# Substitutions in a minibinder against a Halobacteriales acyl dehydratase

The starting design was a 63-residue helical minibinder that rested its second and third helices against an acyl dehydratase from Halobacteriales. All structures and changes in binding described here came from computer prediction, not from measurement.

Target sequence: MFVHDSYGAVTTGERVQLWSYELTGEGIRSFAERYDPQGFHLSDNPDGPFGGLVASGWQTAAVTMRLLVEGYLQEAHTVGSLGLDGLRWPEPVRPGDRLSATLTLGEKEPFDEGRGLVHQEIETHNQDDEQVLWVDALTLYPREP

Starting binder sequence: PFRLLDNPELAAELVEASRERLEHDDDPAARTIARRLVEAIEAGDEQDANVGYELFKRLMARR

This is the structural model for those sequences.
Amino acid sequence: MFVHDSYGAVTTGERVQLWSYELTGEGIRSFAERYDPQGFHLSDNPDGPFGGLVASGWQTAAVTMRLLVEGYLQEAHTVGSLGLDGLRWPEPVRPGDRLSATLTLGEKEPFDEGRGLVHQEIETHNQDDEQVLWVDALTLYPREP
Amino acid sequence: PFRLLDNPELAAELVEASRERLEHDDDPAARTIARRLVEAIEAGDEQDANVGYELFKRLMARR
Repeated sequence: MFVHDSYGAVTTGERVQLWSYELTGEGIRSFAERYDPQGFHLSDNPDGPFGGLVASGWQTAAVTMRLLVEGYLQEAHTVGSLGLDGLRWPEPVRPGDRLSATLTLGEKEPFDEGRGLVHQEIETHNQDDEQVLWVDALTLYPREP
Repeated sequence: PFRLLDNPELAAELVEASRERLEHDDDPAARTIARRLVEAIEAGDEQDANVGYELFKRLMARR
């Protein structure tokens, strides 16, 4: 059980198991139609570069953000984001995949008088323990609760 | 390691407590935890049930 209501309350190396989420083929196509309308995100073509329908990497990131919100950010006190230091999609995500994420609280550094910066490292895996996303998010925490 | 679904009396108590929170609690975090915990227990989802139990204990500590 974490209590992350301030920069000082965060311990580097601390890990938080987040919820899981199942992607459907309809969800994959719906996201792609709006945000990433490439053929291999819109139809299940066995002769395509991925051998079938795969999710947009941006959808995998959006799902991971939802898991972070529901499993951590709603219970933590954070005061902003500076973006990402890195984002990777090691393996594709396919219809029926069930994704789960783990947050590791990483490197800490001062930011300004009222805030500190913490690297939120997130790994997202499918049901076969293949990594489908890695992200290093730059998140500000207040120095005082 | 602790497995919530190996403790059926506790799991049943958590479902009941979670459903009561969903009727009366307006806090989005509390509502998310309660909803997801009930779903996990009822589906037999071992990992999400344990995630939900850890978060539910945090709710109880806040009172």

Binder helix 2 lay along the target helix bearing Glu70 and Gln74, with its Arg36 reaching across to target Trp19 and Ser20. Binder helix 3 followed the target strand from Gln17 to Ser20 and extended to Met1, Phe2 and Glu75. Each candidate was made from, and compared with, the best design so far, called the incumbent. All substitutions were in the binder.

## p.Thr32Tyr and p.Leu59Arg

Binding under p.Thr32Tyr and p.Leu59Arg was predicted to be impaired. In helix 2, Thr32 had packed against target Glu70 and hydrogen-bonded to Gln74; tyrosine kept the packing but moved its hydrogen bond to Glu70. In helix 3, Arg59 formed a salt bridge with target Glu75, which leucine had only grazed. Binder Ala29 also lost contact with Gln74, so the bulky ring may have displaced helix 2, although neither substitution was tested alone.

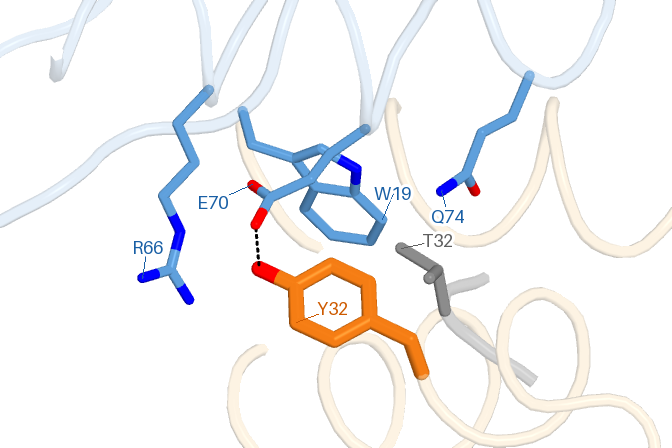
The p.Thr32Tyr site, with the old side chain in gray, the new one in orange, and target Trp19, Arg66, Glu70 and Gln74 in blue. Only one of the repeated predictions is pictured each time, with dashes for its possible hydrogen bonds; some don't hold up in repeat predictions, and the text doesn't count them.

## p.Arg35Lys and p.Leu59Ala

The candidate with p.Arg35Lys and p.Leu59Ala was predicted to be a worse binder. Arg35 in helix 2 had paired with target Glu70, despite lying near the like-charged Arg66. Lysine held no steady contact, and Ala59 lost leucine's marginal touch on target Glu75. The missing salt bridge was the more obvious possible cost, since lysine retains the charge but has less reach than arginine.

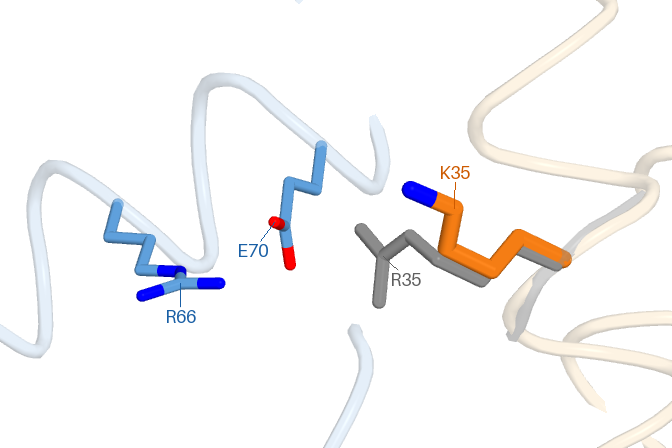
The p.Arg35Lys site with target Arg66 and Glu70.

## p.Arg36Lys and p.Glu54Ile

One would expect the variant with p.Arg36Lys and p.Glu54Ile to bind far more weakly than the incumbent. No reliable bound arrangement emerged. Arg36 had packed on target Trp19, hydrogen-bonded to the Ser20 backbone and paired with Glu70, whereas Glu54 in helix 3 had only brushed Met1. A flat guanidinium group can serve several partners more readily than lysine's amine, which made position 36 the likelier, but unproven, cause.

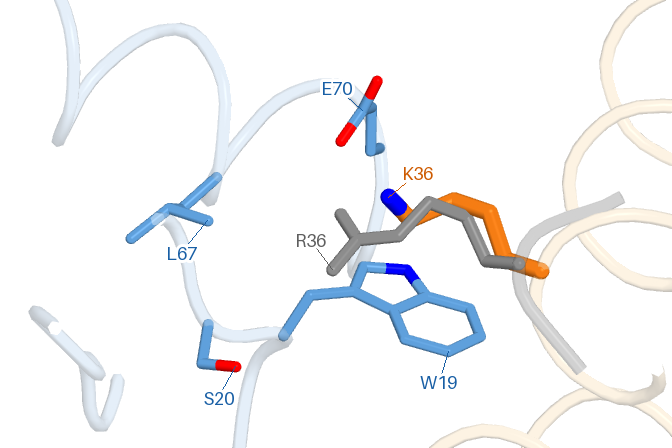
The p.Arg36Lys site with target Trp19, Ser20, Leu67 and Glu70.

## p.Gln47Glu

Carrying p.Gln47Glu, the binder was predicted to bind much like the incumbent. This residue, early in helix 3, exchanged packing on target Gln17 for a salt bridge with Arg98. Binder Asp45 and Asp48 already paired with that arginine, so another carboxylate may have added little. The starting design remained the incumbent.

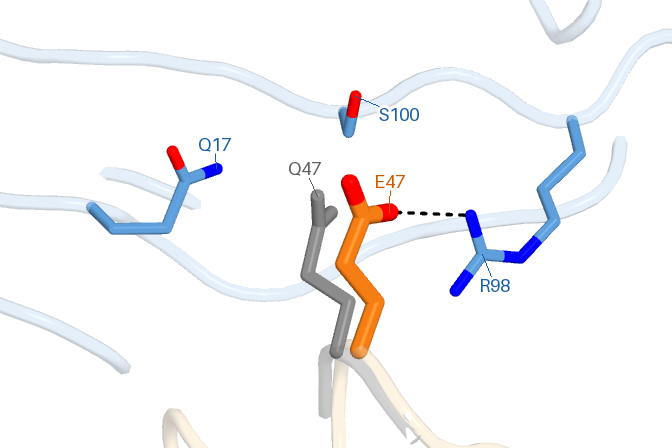
The p.Gln47Glu site with target Gln17, Arg98 and Ser100.

## p.Val51Ile

Relative to the incumbent, p.Val51Ile was predicted to strongly disfavor complex formation. Val51 in helix 3 had sat against target Gln17, Leu18 and Trp19, and the isoleucine variant could not be placed on the target with confidence. Isoleucine is just one carbon larger, which suggested a close fit with little room to spare.

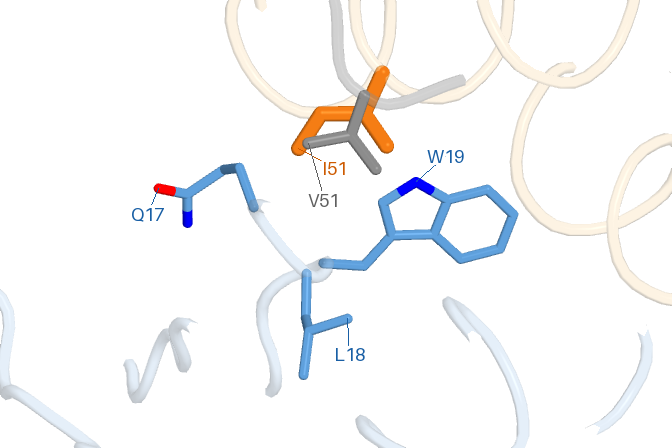
The p.Val51Ile site with target Gln17, Leu18 and Trp19.

## p.Asp27Glu and p.Gln47Glu

Together, p.Asp27Glu and p.Gln47Glu appeared beneficial to predicted binding. Glu47 again traded target Gln17 for a salt bridge with Arg98. In the loop before helix 2, Asp27 had made no steady contact, while the longer Glu27 approached target Glu75. Because p.Gln47Glu alone had been neutral, the gain pointed to Glu27 or to the combination, but an approach between like charges did not explain it. Both substitutions were carried forward.

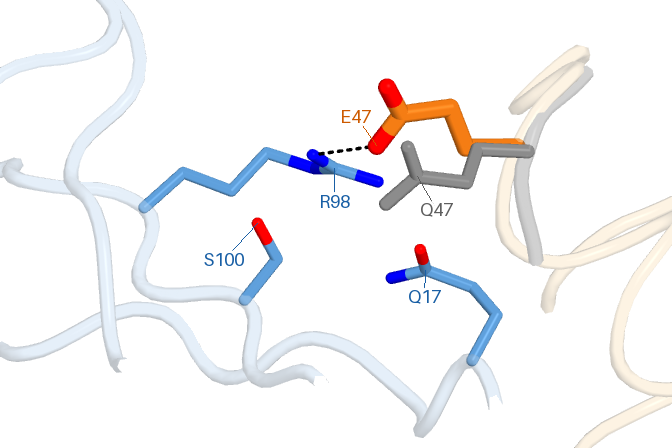
The p.Gln47Glu site in this candidate, with target Gln17, Arg98 and Ser100.

## p.Ile33His and p.Arg58Asn

Predicted binding under p.Ile33His and p.Arg58Asn was severely impaired. Ile33 in helix 2 had packed against target Glu75; histidine merely grazed Trp19. Arg58 in helix 3 had packed on target Met1, Phe2 and Glu75, hydrogen-bonded to the backbones of Phe2 and Glu75, and formed a salt bridge with Glu75. The short, neutral asparagine retained only Met1. Binder Glu27 also left the vicinity of Glu75, and either substitution could have loosened this end of the interface.

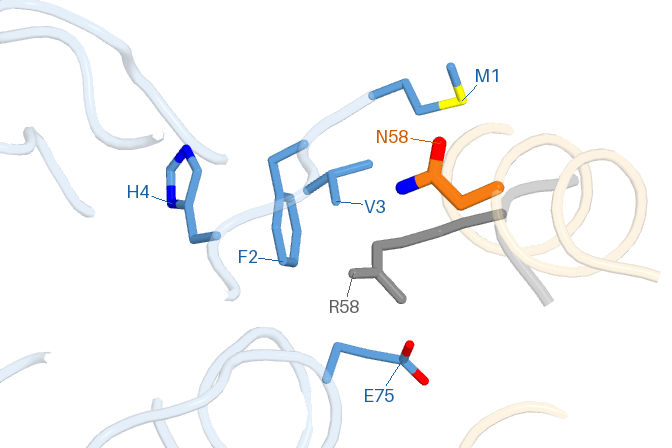
The p.Arg58Asn site with target Met1, Phe2, Val3, His4 and Glu75.

## p.Asp48Gln and p.Val51Tyr

The candidate with p.Asp48Gln and p.Val51Tyr was modelled as a much worse binder, without a dependable position on the target. Asp48 in helix 3 had packed on target Trp19 and Ser20, hydrogen-bonded to both the backbone and side chain of Ser20, and paired with Arg98. Glutamine removed the charge and added length, while tyrosine put a large ring where even isoleucine had been unfavorable. Either might have sufficed.

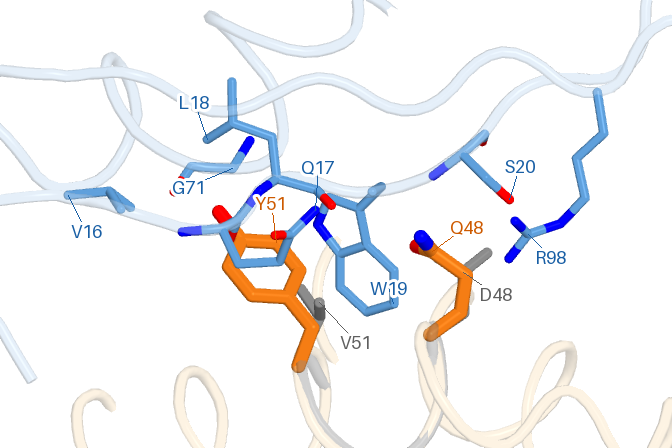
The p.Asp48Gln and p.Val51Tyr variant laid onto the earlier design's pose, with target Val16 to Ser20, Gly71 and Arg98.

## p.Arg21Ile

One would expect the p.Arg21Ile variant to bind far more tightly than the incumbent. Neither arginine nor isoleucine at this helix 1 position made steady contact with the target. However, binder Leu55 in helix 3, already against target Trp19, gained packing on Phe2 and Gly71. The effect was presumably indirect, perhaps a change in how the binder's helices packed together that seated Leu55 more fully. This candidate became the incumbent.

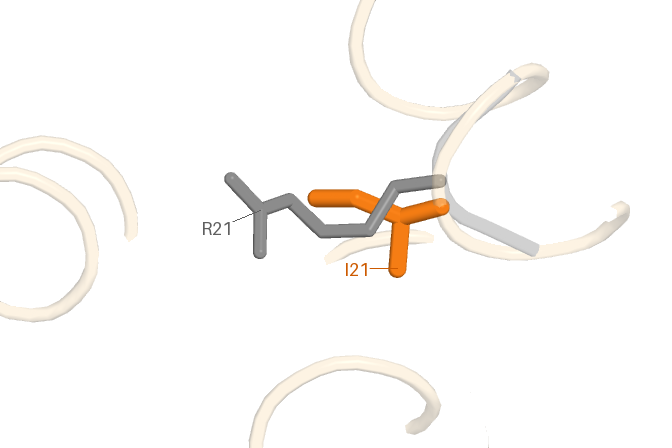
The p.Arg21Ile site, with no target residue close enough to be drawn.

## p.Val51Ala

Carrying p.Val51Ala, the binder was predicted to bind far worse than the incumbent, and its placement became uncertain. Alanine lacks the methyl branches that valine had presented to target Gln17, Leu18 and Trp19. With both smaller and larger side chains disfavored, this position seemed to depend on shape as well as hydrophobicity.

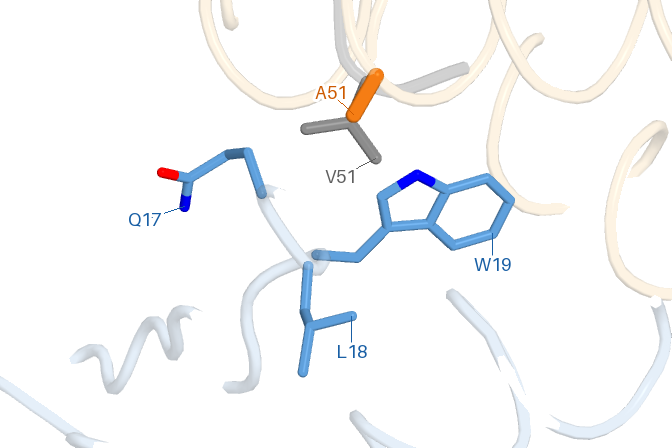
The p.Val51Ala site with target Gln17, Leu18 and Trp19.

## p.Ala61Gln

Relative to the incumbent, p.Ala61Gln left predicted complex formation essentially unaffected. Alanine and glutamine both packed on target Met1. Near the end of helix 3, there was apparently room for a longer polar side chain but no further partner for it. Alanine was retained.

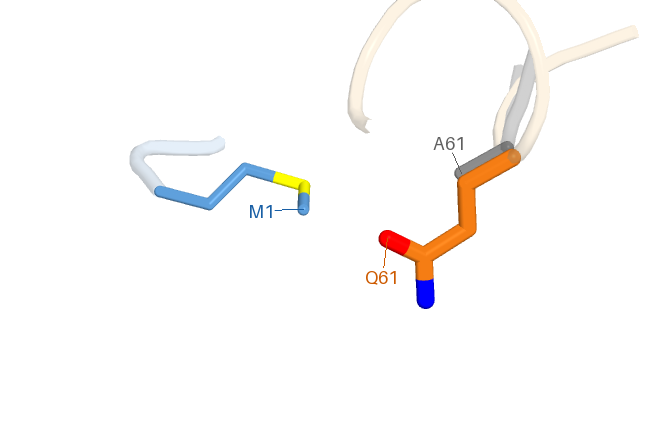
The p.Ala61Gln site with target Met1.

## p.Ala29Gln and p.Arg62Ala

The pair p.Ala29Gln and p.Arg62Ala appeared highly detrimental to predicted binding. Ala29 in helix 2 had packed on target Gln74; glutamine instead packed against and hydrogen-bonded to Glu75. Ala62, at the end of helix 3, gave up arginine's salt bridge to that glutamate. Binder Leu55 also lost target Phe2 and Gly71, and Glu27 was no longer near Glu75. These wider changes suggested a shift in seating, which could not be assigned to one substitution.

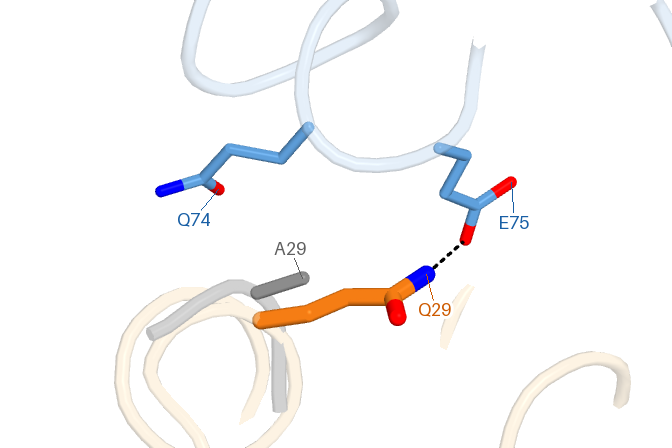
The p.Ala29Gln site with target Gln74 and Glu75.

## p.Leu55Phe and p.Arg58Leu

Binding under p.Leu55Phe and p.Arg58Leu was predicted to be impaired. Phe55 kept target Trp19 and Gly71 but exchanged Phe2 for Val16. Leu58 packed only on target Met1, losing arginine's hydrogen bonds and salt bridge. Elsewhere, binder Val51 lost Leu18, while Ala29 gained packing on Glu75 and Glu47 on Arg98. The rearranged packing apparently did not make up for the lost contacts.

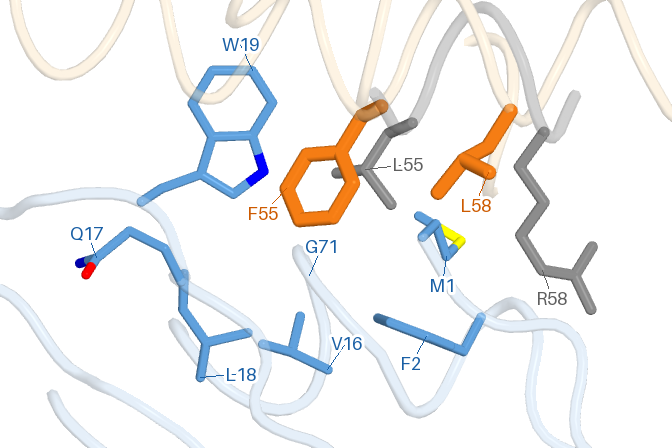
The p.Leu55Phe and p.Arg58Leu sites with target Met1, Phe2, Val16 to Trp19 and Gly71.

## p.Asp48Phe

The p.Asp48Phe candidate was predicted to be a much worse binder, and no convincing complex was obtained. A phenyl ring could reproduce neither aspartate's hydrogen bonds to target Ser20 nor its salt bridge with Arg98, and may also have crowded the site. This single substitution supported the need for a compact, acidic residue here, even beside target Trp19.

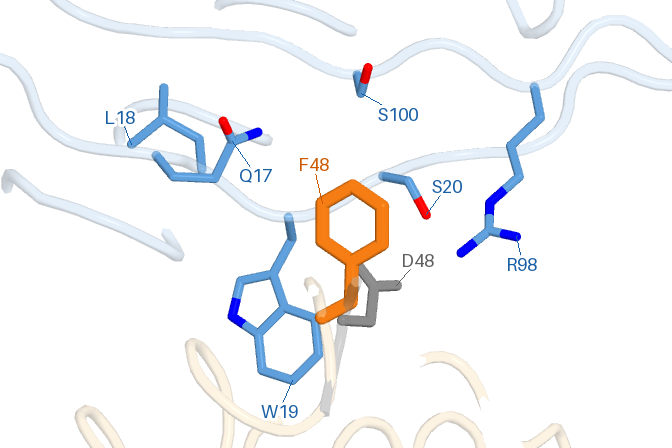
The p.Asp48Phe site with target Gln17 to Ser20, Arg98 and Ser100.

## p.Glu54Ala and p.Arg58Leu

One would expect the variant with p.Glu54Ala and p.Arg58Leu to bind far more weakly than the incumbent. Ala54 skimmed target Met1, as glutamate had. Leu58 this time preserved packing on target Met1, Phe2 and Glu75, but could form no side-chain hydrogen bonds or salt bridge. The result suggested that arginine's polar head mattered beyond its packing, although a contribution from position 54 was not excluded.

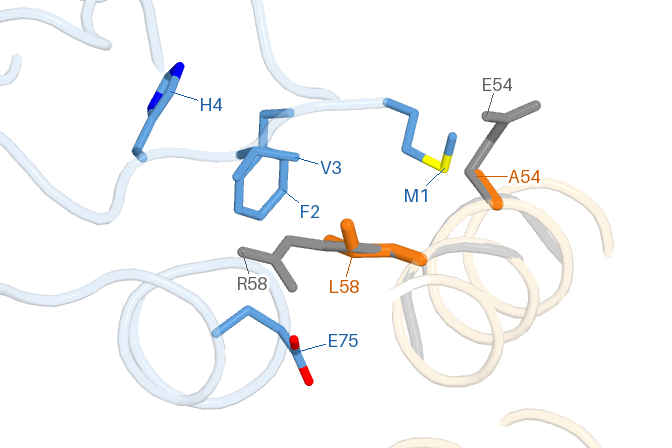
The p.Glu54Ala and p.Arg58Leu sites with target Met1, Phe2, Val3, His4 and Glu75.

## p.Glu47Asn

Carrying p.Glu47Asn, the binder was expected to bind about as well as the incumbent. Asparagine surrendered the salt bridge with target Arg98 and only lightly touched Gln17 and Leu18. As with the earlier exchange of glutamine for glutamate, that bridge seemed dispensable. Glu47 stayed in the incumbent.

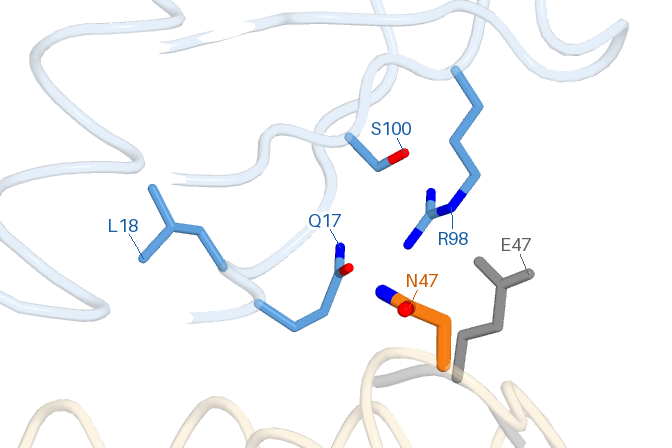
The p.Glu47Asn site with target Gln17, Leu18, Arg98 and Ser100.

## p.Thr32Lys and p.Arg36Ile

Relative to the incumbent, p.Thr32Lys and p.Arg36Ile were predicted to strongly disfavor complex formation, leaving the bound geometry unresolved. Lysine replaced the small threonine that had fitted against target Glu70 and Gln74. Isoleucine could not supply Arg36's polar links to target Ser20 and Glu70. Placing a new positive charge nearby evidently did not compensate, though the separate effects remained unknown.

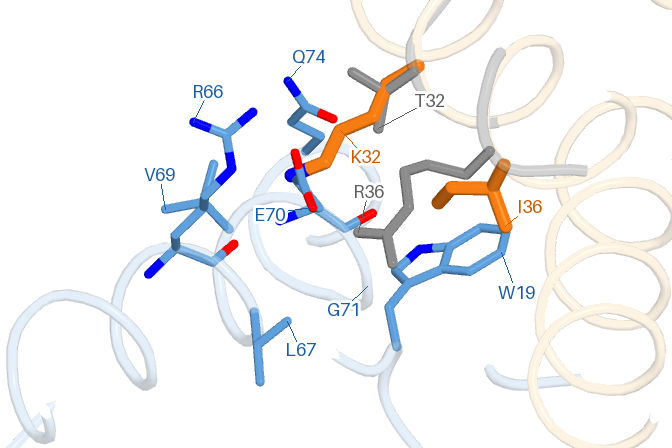
The p.Thr32Lys and p.Arg36Ile variant laid onto the earlier design's pose, with target Trp19, Arg66, Leu67, Glu70, Gly71 and Gln74.

## Final design

The best design carried p.Arg21Ile, p.Asp27Glu and p.Gln47Glu. Its interface was modelled with confidence, and it was predicted to bind far better than the starting design.

Final binder sequence: PFRLLDNPELAAELVEASREILEHDDEPAARTIARRLVEAIEAGDEEDANVGYELFKRLMARR

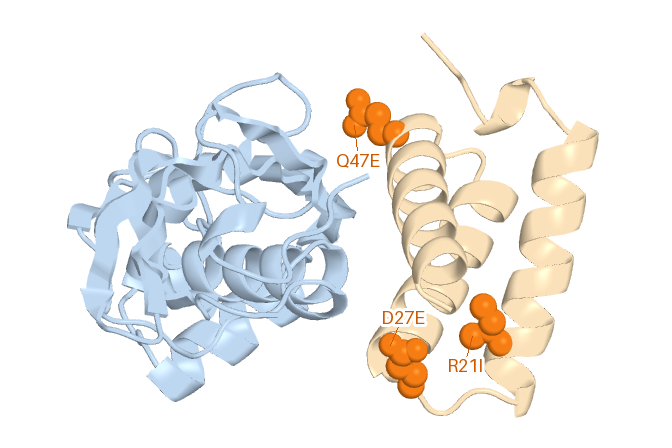
The whole final complex, with the target in pale blue, the binder in pale orange and the side chains that differ from the start as orange spheres.

## What the predictions favored at this target

The clearest preferences lay along the target strand around Trp19. The predictions favored valine at binder position 51, over both smaller and larger residues, and aspartate at 48 to engage target Ser20 and Arg98. They also favored isoleucine at 21, away from the interface, which accompanied fuller packing of binder Leu55 on target Phe2 and Gly71.

Arginine was preferred at binder position 36, linking target Trp19, Ser20 and Glu70, and at 58, linking Phe2 and Glu75. Binder Arg35 and Arg62 added salt bridges to the same glutamates, and the small Ala29 and Thr32 suited the helix at target Gln74. These preferences, like those for Leu55 and Glu27, rested on paired substitutions and were less certain. Binder positions 47 and 61 tolerated the polar alternatives tried.

The predictions argued against resizing Val51, replacing polar anchors with hydrophobic residues, treating lysine as equivalent to arginine, or counting on an extra salt bridge to improve binding.